A nanobody against an I36 family peptidase inhibitor

We start with a nanobody that sits across the strands and loops of an I36 family peptidase inhibitor from Actinomycetes, or possibly one domain of it.

The target: MRLRTTAAAALGALALIVSLPGSASAADGDFVYTYTTSHGYRQTVALLDPPSRECVTLPGLADPDTSDPADTPSNNTGSTATVFTGPDCDGAHYTLRPNGGHASSRLKLRSVVFS

The starting nanobody: EVQLVESGGGLVQPGGSLRLSCAASGFTFDVLAYGWFRQAPGQEREFVAAIFVRRGKTDYSDSAEGRFTISRDNAKNTVYLQMNSLKPEDTGVYFCARRAIRSPIGGYDVWGQGTQVTVSS

Predicted structure:
């Protein structure tokens, strides 16, 4: 870091080191899911290199008044994917193995976290 | 079970207007949305408009945006499609459809019989 390097960095580094259980990084690969659009069509989406250890609410699928949950997830990332029935990684959950873990249309999800 | 009956179709000149009605009968619990679709001969059925029941949010196809208005009368269990500035390419059979909350098949699962709209000079 340029240059506020010494005193602030040292104190900041201690706080960051304690609070950072390994810097967040992207999960390597893609996470695929299918959902029904507002027009009633089925669509498949890929999240490319999604962030690790950070909850991802699937775009447009947070609001149950205007959307159904997604289904048919496929985890082609190098990380474990934990899917949730609610937004913001809330509700019931299920884990998908890295590098090909997947489920049928019976597994419903609105959010996911990679670890 | 819910049943949907469309009415209000007919022959209209280009630039004209038409109002379609969709009467929903039976129990209407668990409805996420009502929609209008249309089908020209030899074509796939295509989305026109939707209204989401709980908050009344609407959605339109690109071809309908700005010309068509979907609305709902809760007291009458009726969904309307006001169609303005009609064009020959709007010709087709118009279907009302219902989308259930958490439909196991996804999308729209109850359909009306359709009403013919013909836009011709």
């Amino acid at each position: 870091m340029r240059l506020r390097t010494t005193a602030a960095a040292a104190l900041g580094a201690l706080a960051l080191i304690v609070s950072l259980p390994g810097s967040a990084s992207a999960a390597d690969g893609d996470f695929v899911y299918t959902y029904t659009t507002s027009h009633g069509y089925r669509q498949t989406v890929a999240l490319l290199d999604p962030p690790s250890r950070e909850c991802v609410t699937l775009p447009g699928l947070a609001d149950p008044d205007t959307s159904d949950p997604a289904d048919t997830p496929s985890n082609n990332t190098g990380s474990t994917a934990t899917v949730f029935t609610g937004p913001d990684c809330d509700g019931a959950h299920y884990t998908l193995r890295p590098n090909g873990g997947h489920a049928s249309s019976r597994l419903k999800l609105r959010s996911v976290v990679f670890s | 079970e819910v049943q949907l009956v469309e009415s209000g179709g007919g022959l209209v000149q280009p630039g004209g207007s038409l109002r379609l009605s969709c009467a929903a009968s039976g129990f209407t619990f668990d409805v996420l949305a009502y929609g209008w679709f249309r089908q020209a001969p030899g074509q796939e059925r295509e989305f026109v408009a939707a209204i989401f029941v709980r908050r009344g949010k609407t959605d339109y196809s690109d071809s309908a945006e700005g010309r068509f208005t979907i609305s709902r009368d809760n007291a009458k269990n009726t969904v309307y499609l006001q169609m303005n500035s009609l064009k020959p390419e709007d010709t087709g059979v118009y279907f009302c459809a219902r989308r259930a909350i958490r439909s196991p098949i996804g999308g729209y699962d109850v359909w009306g019989q359709g009403t013919q709209v013909t836009v011709s000079s």

Numbering runs sequentially along each chain, without an antibody scheme. Plausible as they may look, the structures and binding effects here are all computed, not measured.

The binder meets two stretches of the target. Along the first, its framework F47 lies against H39 and Y41, its D59 hydrogen-bonds to S38 and H39, and its Y108 rests on G40. Along the second, an acidic loop, its CDR2 residues R54 and R55 form salt bridges while K57 leans on T66. Binder F52 and R99 each reach both stretches.

We begin with F52V, in CDR2, and incorporating it is predicted to reduce affinity sharply. The phenylalanine lies against target S38 and T66, whereas with valine the binder has no reliable placement. Presumably the short, branched side chain cannot span the gap that the ring fills.

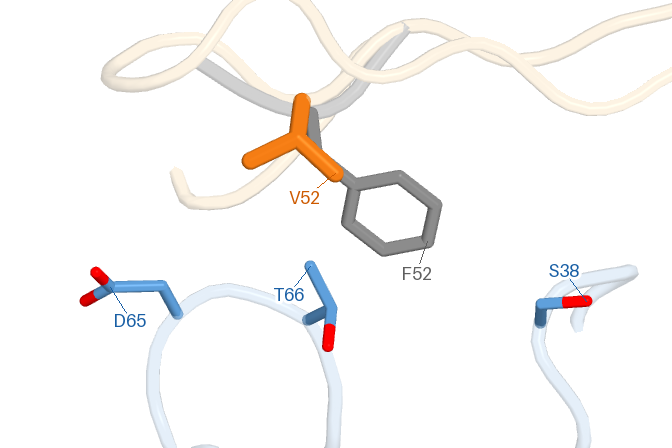
F52V overlaid on the earlier pose by target S38, D65 and T66, with the old side chain gray, the new one orange and target residues blue. Here and below, any dashes link polar atoms that lie close in one sampled model; some don't hold up in repeat predictions, and the text doesn't count them.

The L32E form of the binder is expected to grip the target far less tightly. This CDR1 leucine grazes the target loop from P64 to D68, and with glutamate no convincing complex emerges. Repulsion from target D65 and D68 is a likely cause.

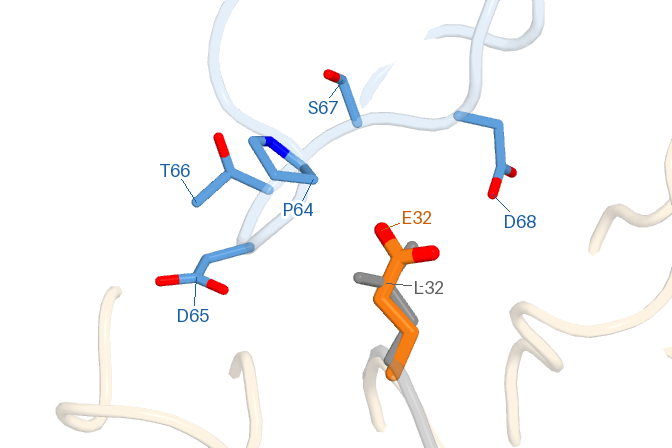
L32E overlaid on the earlier pose, beside target P64 through D68.

The computed effect of R55K with G107P, judged against the best design so far, is a reduction in binding. Binder R55 pairs with target D63 and D65, and G107 in CDR3 brushes target T36 and G40. After the changes, the pose is uncertain. Lysine may bridge two carboxylates less well, or proline may strain the loop, but we cannot separate the two.

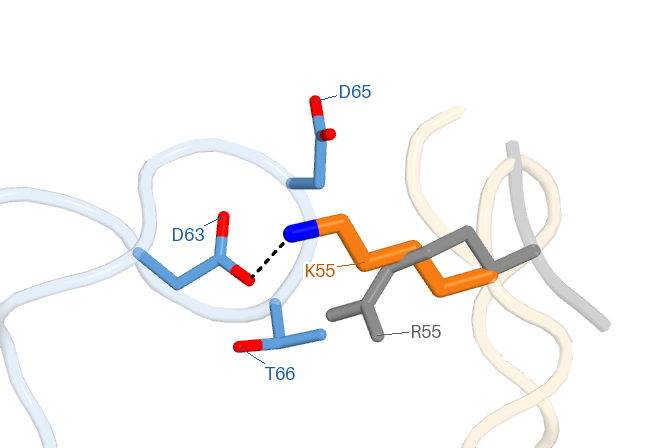
R55K beside target D63, D65 and T66.

It is A50Y with R99E that we evaluate next, and the result is predicted to be a much looser binder. A50 in CDR2 has no lasting target contact, but R99 in CDR3 rests on target T36, hydrogen-bonds to the T37 backbone and pairs with D68. No dependable pose remains. The charge reversal is the natural suspect, though tyrosine's bulk could contribute.

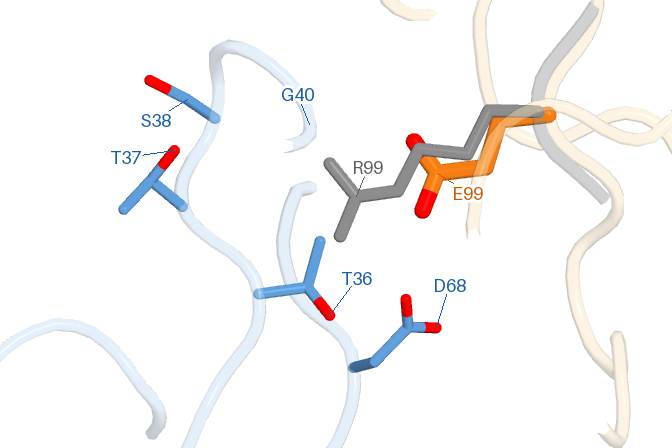
R99E overlaid on the earlier pose, with target T36, T37, S38, G40 and D68.

Our comment on G106P is that, as modelled, it seems to help binding. The CDR3 glycine only skims target T36, while proline sits against target R42. Binder R55 gains contact with target T66 and binder R99 a hydrogen bond to the T36 backbone, although binder R102 loses its backbone bond to D68. Proline may both add surface and steady the loop. We carry it forward.

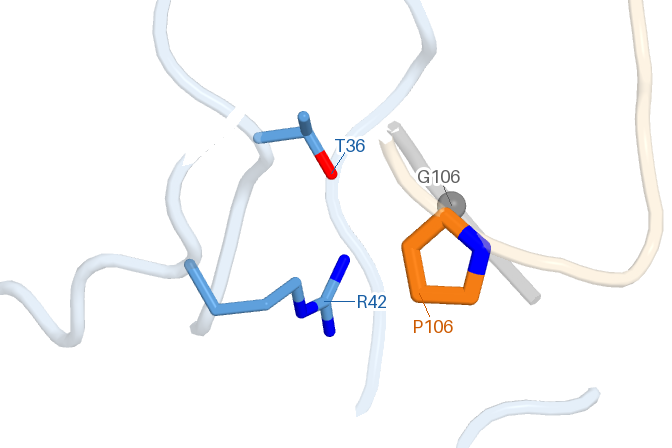
G106P beside target T36 and R42.

Incorporating F52V into this new background is predicted to cut affinity severely. The ring's contacts with target S38 and T66 again give way to an unsettled pose, so the proline apparently cannot compensate.

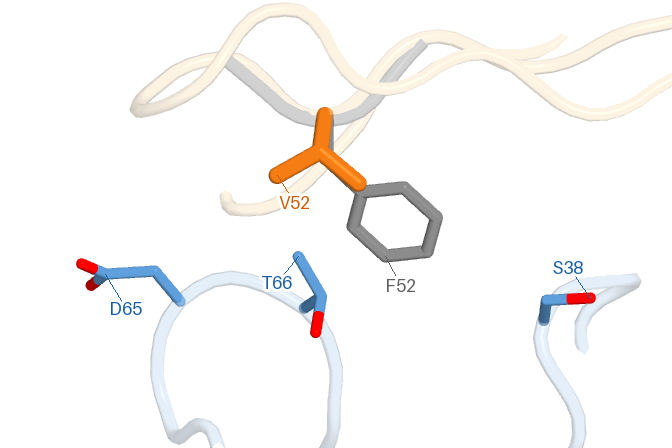
F52V overlaid on the preceding best pose, with target S38, D65 and T66.

The R54A form is expected to grip about as tightly as the best design so far. Alanine still touches target D65 but gives up the salt bridge, and binder R55 loses contact with target T66. Perhaps the bridge is dispensable because R55 also pairs with D65. With no gain, we keep R54.

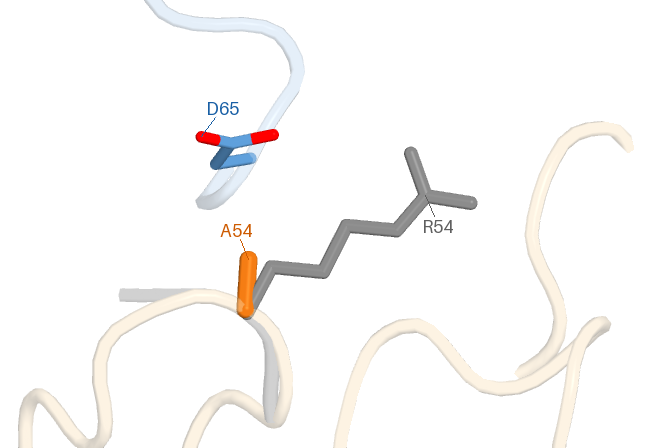
R54A beside target D65.

The predicted effect of F52L with R99K is a large reduction in binding. Both residues that link the target's two stretches are replaced, and the binder finds no clear seat. Leucine stays hydrophobic and lysine stays positive, which suggests that the ring's shape, arginine's hydrogen bonding, or both matter too.

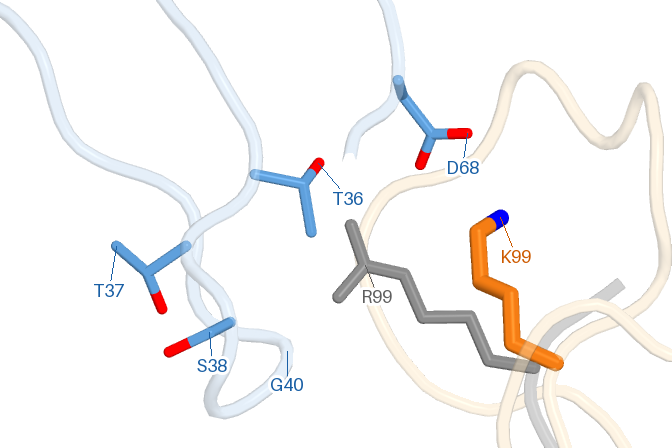
R99K overlaid on the earlier pose, with target T36, T37, S38, G40 and D68.

Now it is D59L with P106E under evaluation, and the computed binder is far looser than the best design so far. Leucine's side chain cannot make the CDR2 aspartate's hydrogen bonds to target S38 and H39, and glutamate replaces the proline lying against target R42. With no trustworthy pose, either loss could be responsible.

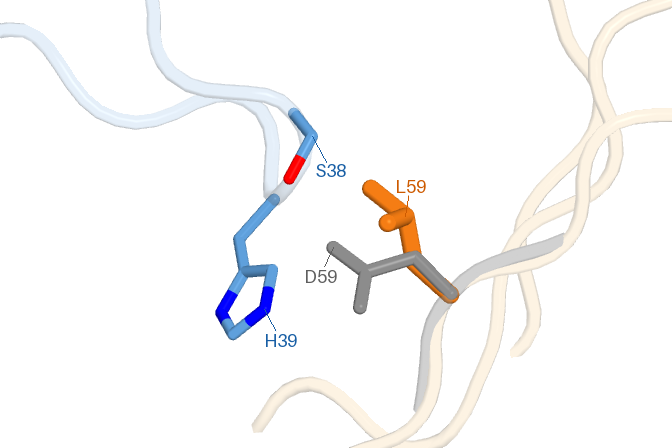
D59L overlaid on the earlier pose, beside target S38 and H39.

As for R99G, it seems to hurt predicted binding badly. Glycine removes the side chain that engages target T36, T37 and D68, and the complex becomes ill defined. Because this change comes alone, it points to the arginine itself, although added flexibility could also play a part.

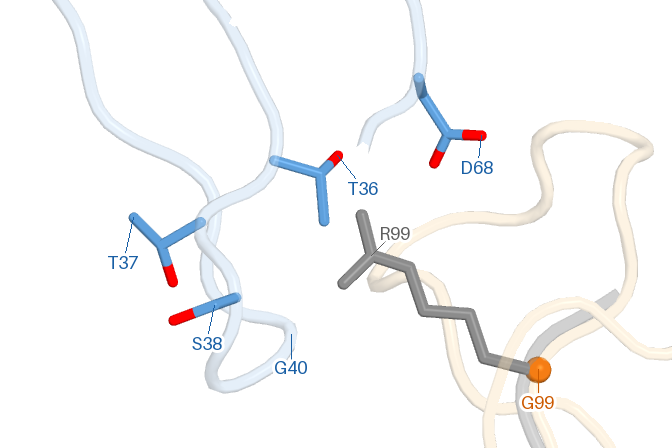
R99G overlaid on the earlier pose, with target T36, T37, S38, G40 and D68.

Incorporating L32T and D59S is expected to leave affinity about the same. Beforehand, binder L32 rests on target D65 and binder D59 bonds to S38 and H39. Afterwards the nanobody sits differently, with its T32 hydrogen-bonding to target D30 and its S59 grazing target G78 and N99. The tie therefore says little about what the original pose tolerates, and we keep neither change.

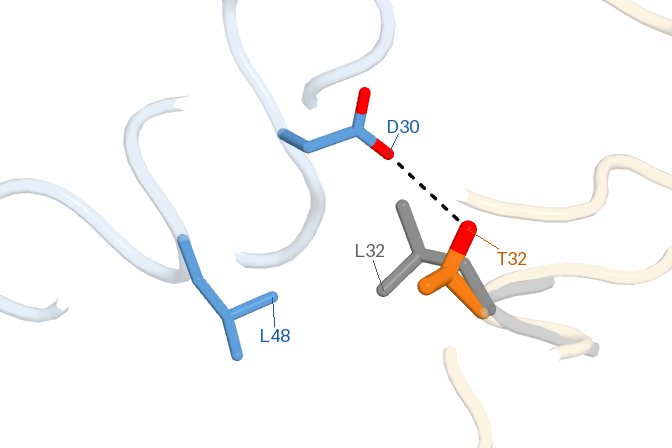
L32T with the old binder overlaid on the new pose, beside target D30 and L48.

The R99Q form is predicted to hold the target much less tightly. Glutamine can hydrogen-bond, but it is shorter than arginine and cannot form the salt bridge to target D68, and no firm placement results. Together with the other replacements here, this suggests a need for arginine's combination of reach, charge and hydrogen-bond donors.

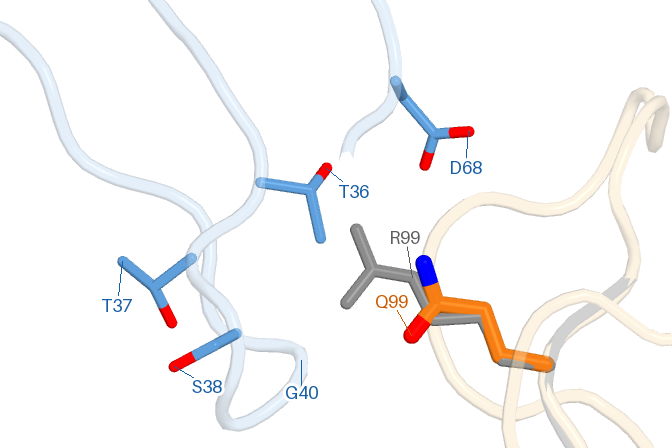
R99Q overlaid on the earlier pose, with target T36, T37, S38, G40 and D68.

The modelled effect of P104R with P106S, both in CDR3, is a reduction in binding. Position 104 makes no regular target contact either way, while serine at 106 trades packing against target R42 for a hydrogen bond to it. Removing two prolines may loosen the loop more than that bond repays.

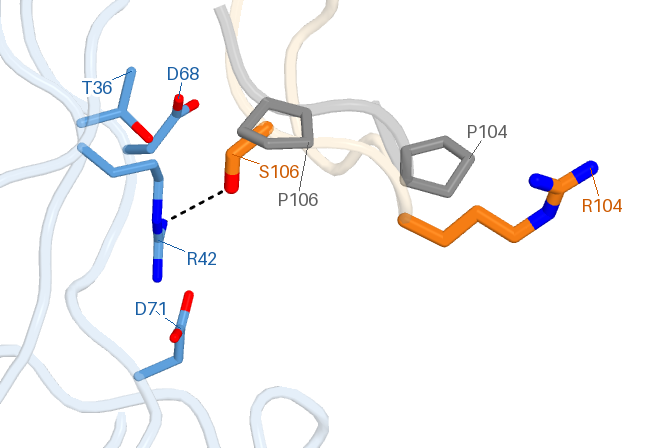
P106S and P104R, with target T36, R42, D68 and D71.

It is P106D alone that we consider next, and it gives a looser predicted binder. Aspartate keeps the contact with target R42 and adds a salt bridge, and binder Y108 gains contact with target H39. But the new charge also lies near target D71. That repulsion, the loss of proline's rigidity, or both may outweigh the bridge.

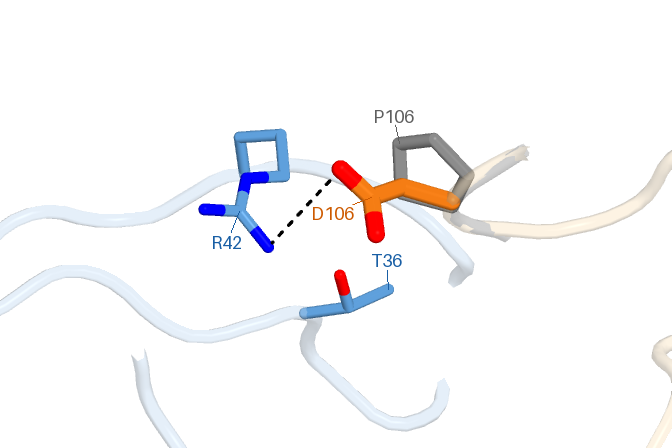
P106D beside target T36 and R42.

Our comment on Y34I with I101W is that the pair seems to help computed binding. Position 34 in CDR1 has no persistent target contact before or after. Neither does I101 in CDR3, but tryptophan there reaches target D65, and binder L32 gains contact with target T66. Fuller coverage of the acidic loop is a plausible reason, though neither change is tested alone. Both go forward.

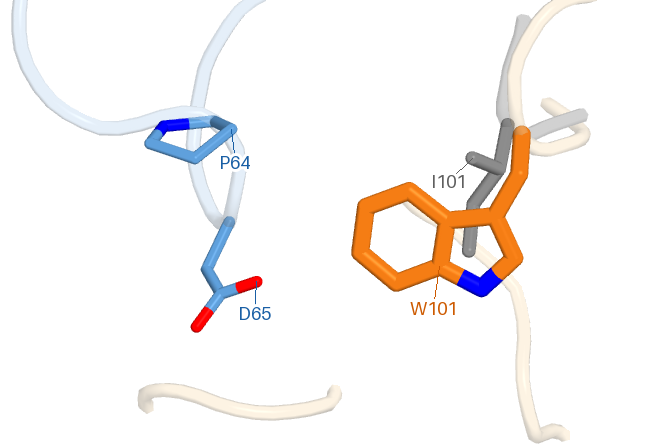
I101W beside target P64 and D65.

Incorporating I105P is predicted to boost affinity. Neither residue at this CDR3 position makes sustained contact with the target, but the neighbouring binder P106 shifts from target R42 to D68. The benefit is probably indirect, through the shape or stiffness of the loop. We keep this change.

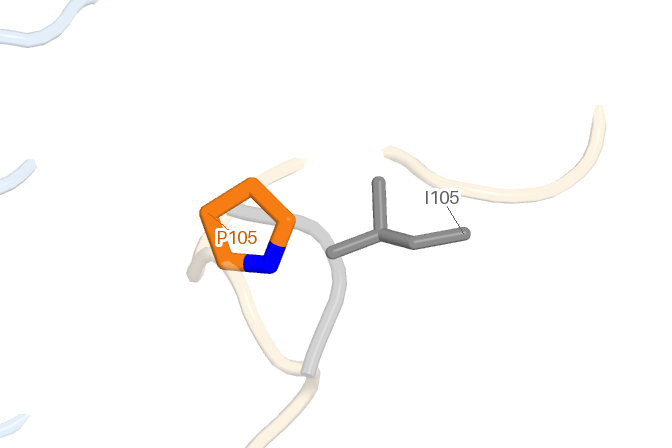
I105P, with no target residue near enough to draw.

The A100G form is expected to grip about as tightly as the best design so far. Neither alanine nor glycine at this CDR3 position consistently touches the target, which fits a neutral result. Alanine stays.

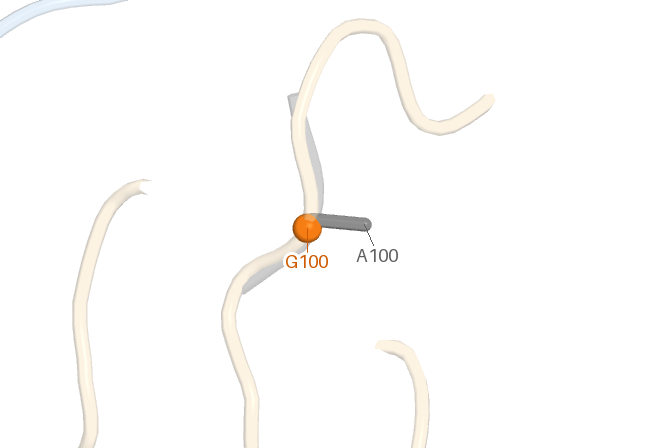
A100G, with no target residue near enough to draw.

The overall best design thus carries Y34I, I101W, I105P and G106P. It is predicted to bind far better than the start, with moderate confidence in the modelled interface.

Its sequence: EVQLVESGGGLVQPGGSLRLSCAASGFTFDVLAIGWFRQAPGQEREFVAAIFVRRGKTDYSDSAEGRFTISRDNAKNTVYLQMNSLKPEDTGVYFCARRAWRSPPPGYDVWGQGTQVTVSS

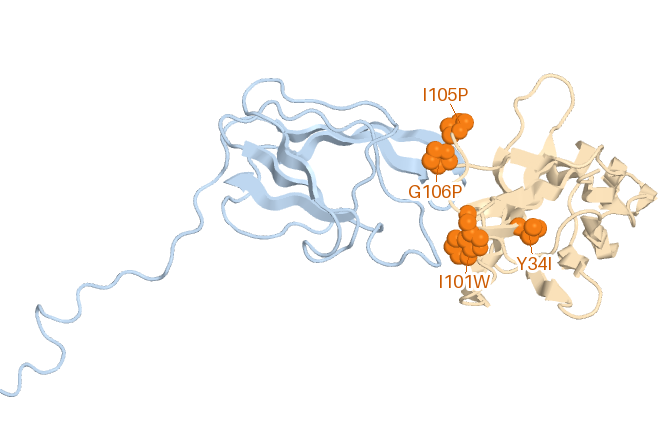
The whole final complex, with the target pale blue, the binder pale orange and side chains that differ from the start as orange spheres.

So what does this target want? The predictions favor a binder that links the target's T36 to R42 stretch with its acidic D63 to D68 loop. The clearest preferences are phenylalanine at binder position 52, against target S38 and T66, and arginine at 99, engaging target D68 and the T37 backbone. They also favor keeping binder R55 opposite target D63 and D65, and binder D59 bonded to target S38 and H39, though that evidence comes from paired changes. Binder F47, K57 and Y108 supply packing that goes untested, while the R54 salt bridge appears optional.

Around this core, the predictions favor hydrophobic cover for the acidic loop, from binder L32 and from W101 introduced alongside I34, and prolines at 105 and 106, which probably shape CDR3. They disfavor shrinking binder F52, replacing R99, and placing acidic side chains at binder positions 32 or 106, near the target's aspartates, even where a salt bridge is on offer.